Substitutions in a minibinder designed against a DUF2059 domain-containing protein

The target was a DUF2059 domain-containing protein from Candidatus Saccharibacteria.

Target sequence: MFQLDDKFFEGIGIERMSPEEAAVFKQHVQEELEARIGERIMDGFSSEKLEEFEQIMDDAPGFVDNWLRLNVPDFRNDKTFAALVQNNNGQETRQVISEFASLKWLEINRPDFNQISMLVIKEMQDELKANIDKIFS

Starting binder sequence: SMSLEQLAFLVKFVLAVLFGGEGEEYDELIDEFEEILDEFEELEDEMDEDELNDAFIDEVEELVSKYGPPETRERFRRRFGRR

All structures and binding outcomes described here were computed, not measured.

(1) M2S with E5R was predicted to bind more tightly than the starting design, the initial reference. Binder Met2, in a loop, had rested against target Asn131 and Lys134, while binder Glu5, in helix 1, had lain near target Glu32. Neither new residue made a persistent contact. Relief of repulsion between the glutamates may have contributed, as may new contacts from binder Leu10 and Arg79 to target Ile132 and the Ile135 backbone, respectively. This variant became the reference.

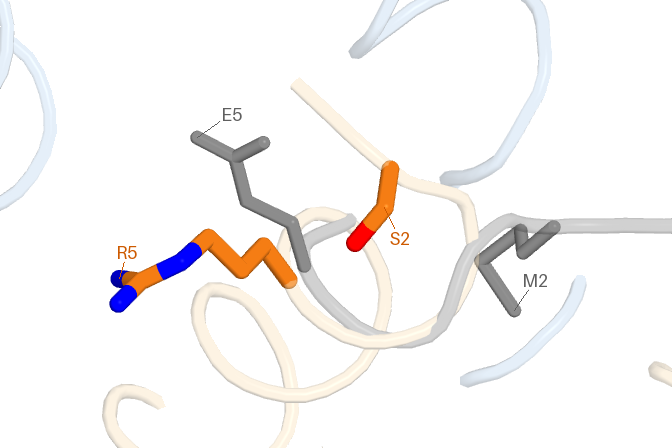
M2S and E5R, with the old binder superposed on the new pose; close-ups show old side chains in gray, new ones in orange and target residues in blue, though none is near enough to appear here. Dashes in these pictures mark polar contacts in a single prediction; the description keeps to bonds found in a majority of the models.

(2) K12R with F13I gave a large predicted loss. In helix 1, binder Lys12 had touched target His28, and Phe13 had nestled against target Met17, Val24, Phe25, His28 and Ile135. The variant could not be placed reliably on the target. Isoleucine may have covered this largely nonpolar patch poorly, although the two effects were not separated.

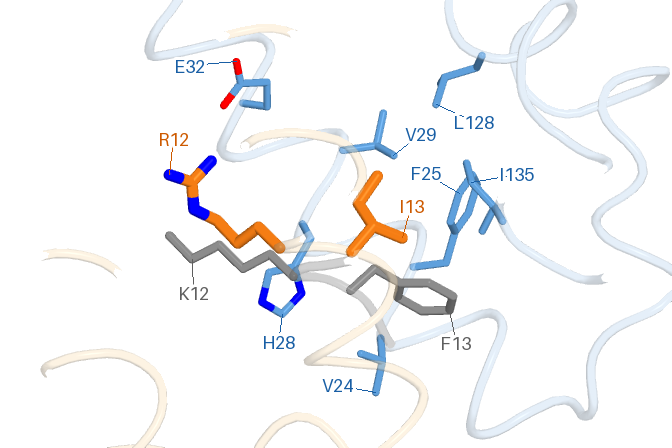
F13I and K12R, with target Val24, Phe25, His28 and Ile135.

(3) L7Q with L10F was expected to hurt binding. In helix 1, binder Leu7 had grazed target Lys134, whereas Gln7 had no lasting partner. Phe10 kept the leucine's contacts with target Asn131, Ile132 and Ile135 and added Leu128. However, binder Gln6 and Arg79 lost hydrogen bonds and Val14 parted from target Ile135, suggesting that the larger ring was accommodated at the expense of other contacts.

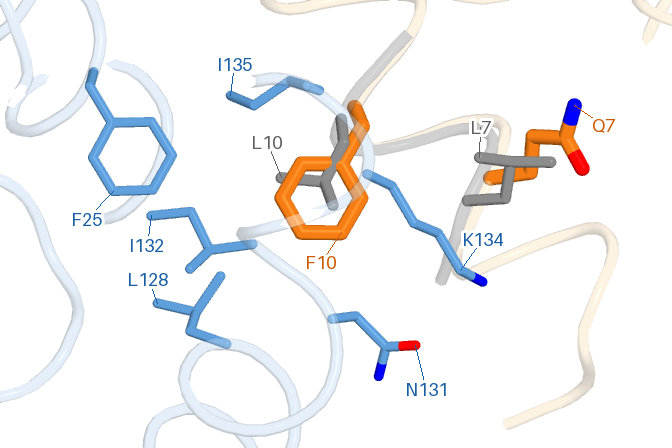
L10F and L7Q, with target Leu128, Asn131, Ile132, Lys134 and Ile135.

(4) The variant carrying L10V and V14N was predicted to bind far more weakly. Binder Leu10 and Val14, one helical turn apart, had both leaned on target Ile135, and no dependable binding arrangement emerged without them. Shortening one side chain and making the other polar plausibly eroded the hydrophobic cover over that isoleucine.

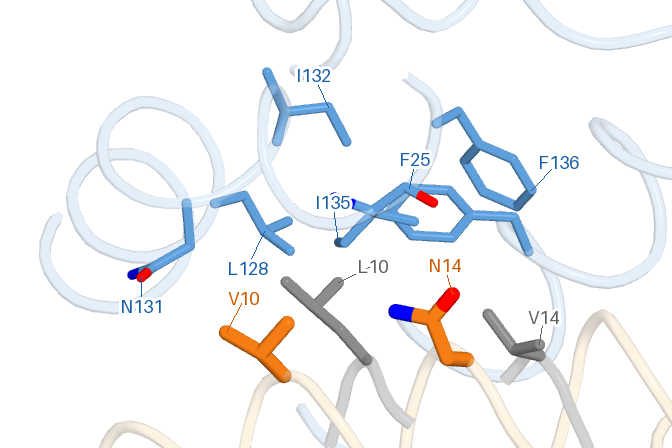
L10V and V14N, with target Asn131, Ile132, Ile135 and Phe136.

(5) F9M with F13W produced a large predicted loss. Binder Phe9, in helix 1, had lain against target His28, Val29, Glu32, Met124 and Leu128, next to the patch held by Phe13. The modelled complex was too uncertain to assign new contacts. Flexible methionine and bulky tryptophan are both hydrophobic, so shape probably mattered at one or both sites.

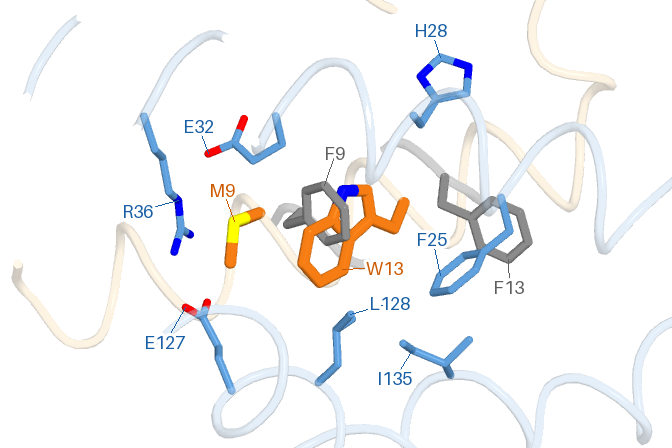
F13W and F9M, with target Phe25, His28, Glu32, Leu128 and Ile135.

(6) L10Y with K12R was expected to hurt binding severely. Binder Leu10 had met target Asn131, Ile132 and Ile135, and Lys12 had met target His28, but the variant's position was unresolved. Tyrosine's bulk and hydroxyl may have suited the isoleucines poorly, though a cost from Arg12 could not be excluded.

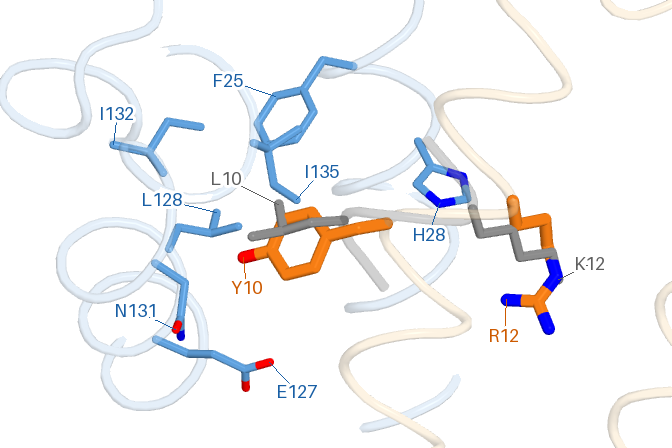
L10Y and K12R, with target His28, Asn131, Ile132 and Ile135.

(7) For F13A with G81S, the prediction was much weaker binding. Binder Gly81, in a loop, had only brushed target Ser137, whereas Phe13 had covered a broad patch including target Val24 and Phe25. No trustworthy complex was obtained. Removing the ring could have left that patch bare, although serine also restricts the backbone more than glycine does.

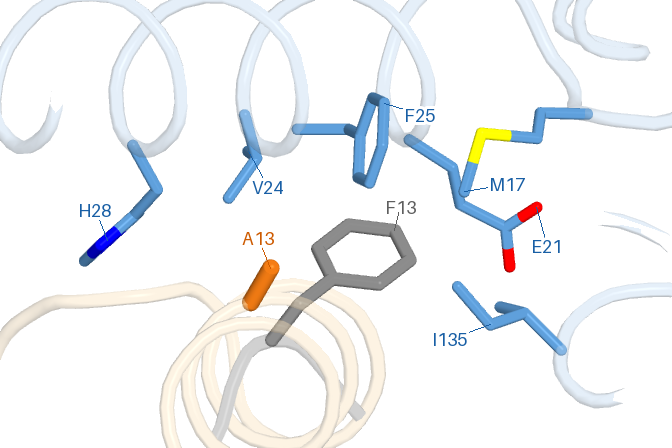
F13A, with target Met17, Glu21, Val24, Phe25, His28 and Ile135.

(8) S2M with R78E gave a predicted gain. Restored binder Met2 regained the contacts with target Asn131 and Lys134 that serine had lacked. In helix 4, binder Arg78 had made a backbone hydrogen bond to target Ser137, which Glu78 merely skimmed. Binder Arg5 now formed salt bridges with target Glu32 and Glu39, despite lying near target Arg36. These additions apparently outweighed the contacts lost, including a salt bridge between binder Arg79 and target Glu21. Both substitutions were carried forward in the new reference.

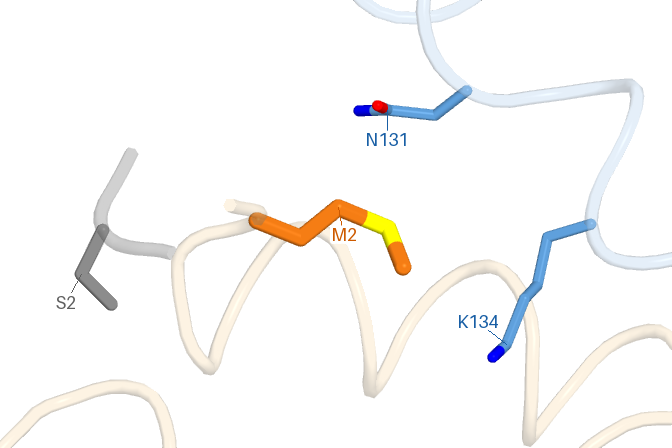
S2M, with the old binder superposed on the new pose and target Asn131 and Lys134 shown.

(9) F9I with E35S was predicted to bind far more weakly. Binder Glu35, in helix 2, had no stable partner on the target, while Phe9 had sat among target Phe25, His28, Val29, Glu32, Met124 and Leu128. The variant had no well-defined placement. Branched isoleucine may have fitted badly where a flat ring had been, although an indirect effect of Ser35 remained possible.

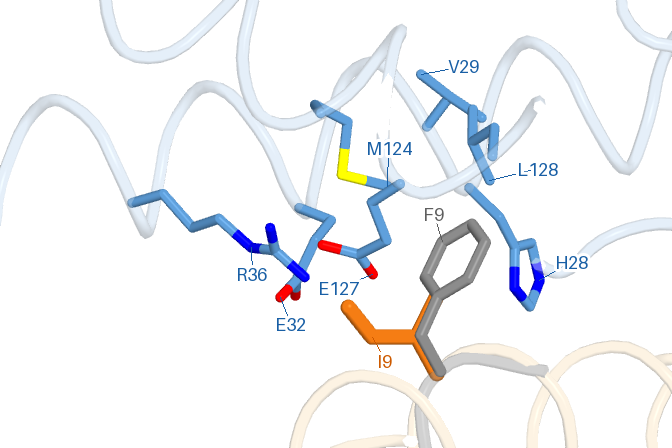
F9I, superposed on the earlier design's pose, with target His28, Val29, Glu32, Met124 and Leu128.

(10) F9L with R79W led to a large predicted loss. Binder Arg79, in helix 4, had lain against target Ile135 and hydrogen-bonded to its backbone. The new contacts could not be established. Leucine may have underfilled the site of binder Phe9, rigid tryptophan may have failed to reproduce the arginine's contacts, or both.

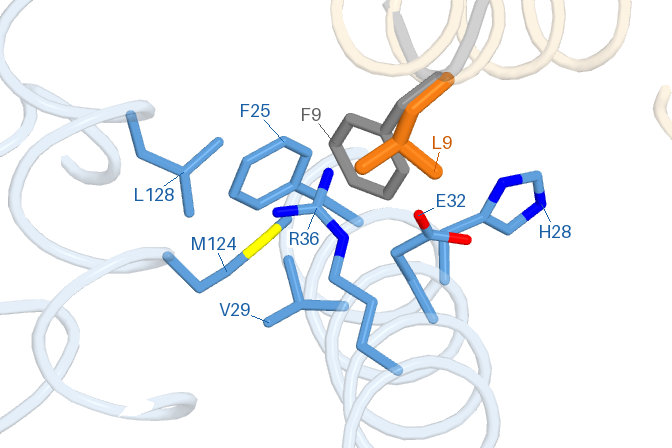
F9L, superposed on the earlier design's pose, with target Phe25, His28, Val29, Met124 and Leu128.

(11) M2F with Q6N was expected to hurt binding greatly. Binder Phe2 kept the methionine's contact with target Asn131 but not Lys134. Binder Asn6 stayed against target Glu127, exchanging the glutamine's hydrogen bond to Asn131 for bonds to Arg36 and Glu127. Elsewhere, binder Arg79 lost its hydrogen bond and Phe80 left target Lys134. The new polar contacts seemingly failed to offset these losses.

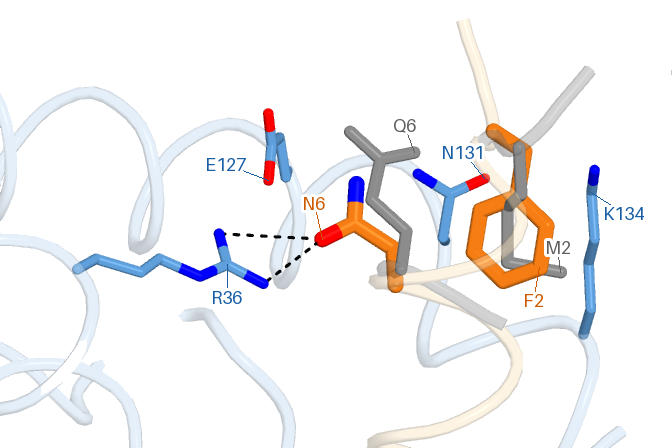
Q6N and M2F, with target Arg36, Glu127, Asn131 and Lys134.

(12) With Q6M alone, the binder was predicted to bind more tightly. Binder Gln6, in helix 1, had touched target Glu127 and hydrogen-bonded to Asn131. Met6 gave up that bond but settled against target Met124, Glu127, Leu128 and Asn131. Extending the nonpolar packing beside binder Phe9 was probably worth more than the hydrogen bond. This variant became the reference.

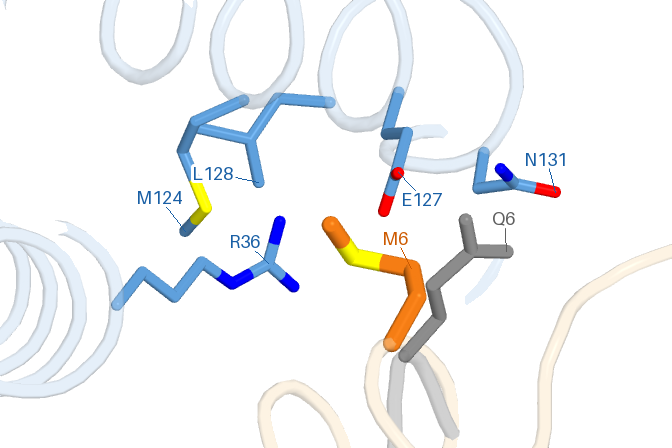
Q6M, with target Arg36, Met124, Glu127, Leu128 and Asn131.

(13) F9N alone caused a large predicted loss. Binder Phe9 had bridged the target segments bearing Val29 and Leu128, and without it no reliable complex was modelled. Here the loss belonged to position 9, presumably because a small polar amide could not replace a ring in such hydrophobic surroundings.

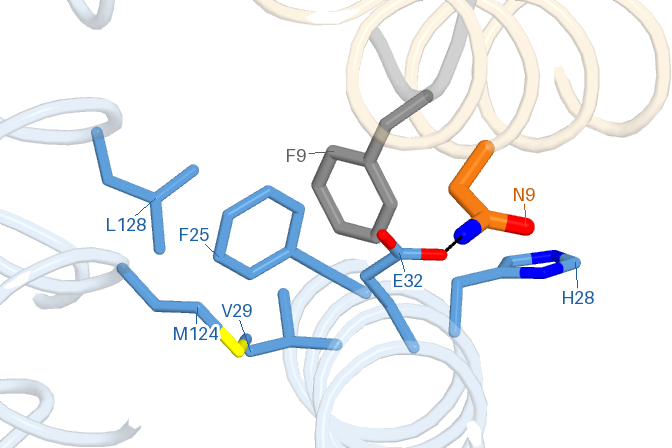
F9N, with target Phe25, His28, Val29, Glu32, Met124 and Leu128.

(14) K12D with R79N left predicted binding essentially unchanged. Binder Asp12 hydrogen-bonded to target His28, which Lys12 had only grazed in the reference. Binder Asn79 preserved the arginine's contacts with target Ile135 and added a hydrogen bond to the Lys134 backbone. The extra bonds brought no evident benefit, perhaps because they replaced bonds to water, and the reference was retained.

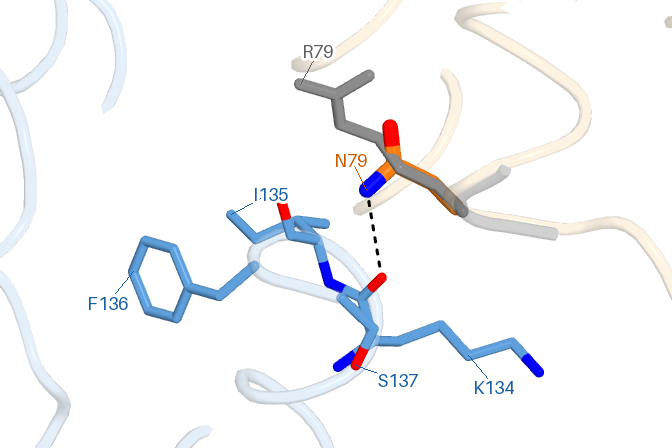
R79N, with target Lys134, Ile135, Phe136 and Ser137.

(15) L10R with R79N was predicted to bind much more weakly. Binder Arg10 lost the leucine's contact with target Asn131, lying against Lys134 and Ile135 and bonding to the Lys134 backbone, while binder Asn79 scarcely reached Lys134. Binder Phe13 and Val14 both left target Ile135, and Met6 left target Asn131. Because R79N had been tolerated alongside K12D, the long, charged residue at position 10 was the likelier cause, though it was not tested alone.

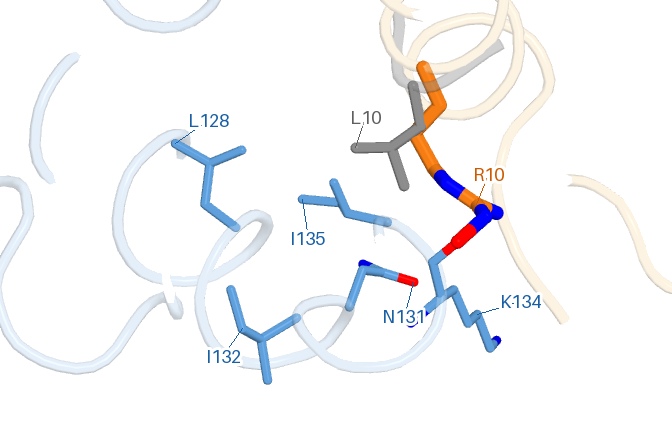
L10R, with target Leu128, Asn131, Ile132, Lys134 and Ile135.

(16) R5E with M6I gave a predicted loss. Binder Glu5 formed a salt bridge with target Arg36, but forfeited the arginine's bridges to Glu32 and Glu39 and placed a like charge near Glu32. Binder Ile6 kept target Glu127 and Leu128 but no longer reached Met124 or Asn131. Poorer charge matching and reduced packing could each have contributed.

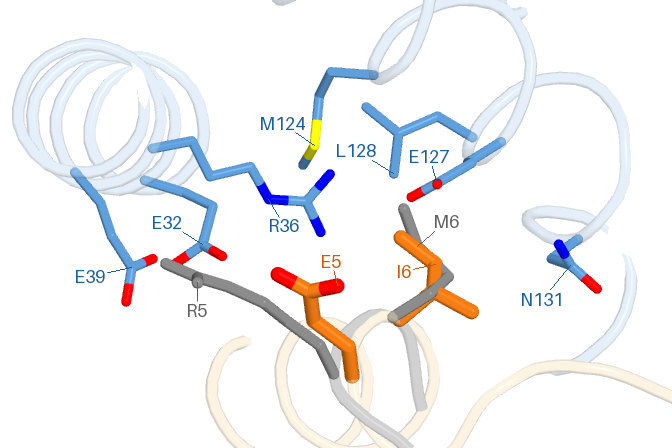
M6I and R5E, with target Glu32, Arg36, Glu39, Met124, Leu128 and Asn131.

The best design was variant 12, which differed from the start by E5R, Q6M and R78E. It was predicted to bind far more tightly than the starting design, and its interface was modelled with confidence.

Final binder sequence: SMSLRMLAFLVKFVLAVLFGGEGEEYDELIDEFEEILDEFEELEDEMDEDELNDAFIDEVEELVSKYGPPETRERFRERFGRR

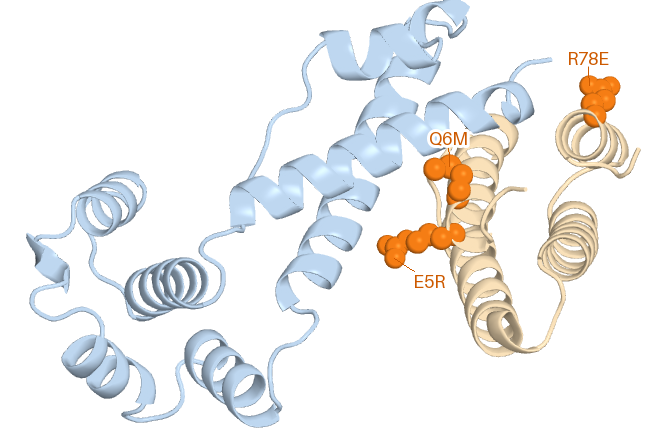
The whole final complex, with the target in pale blue, the binder in pale orange and side chains that differ from the start as orange spheres.

Overall, the predictions favored a hydrophobic face on binder helix 1, with phenylalanines at positions 9 and 13 against the target surface around Phe25, and Leu10 and Val14 over target Ile135. Methionine was preferred to glutamine at binder position 6, where it reached target Met124 and Leu128. Paired substitutions gave less direct support for arginine at position 5, facing target Glu32 and Glu39, and methionine at position 2. Binder Val17 met target Glu21, while Arg79 and Phe80 in helix 4 engaged target Ile135; position 79 also accepted asparagine in a variant that kept hydrogen bonding to the target backbone.

The predictions disfavored every variant that replaced binder Phe9, Leu10 or Phe13, even with another hydrophobic residue, although only Phe9 was changed in isolation. They also argued against glutamate at position 5 and against trading nonpolar packing for additional hydrogen bonds.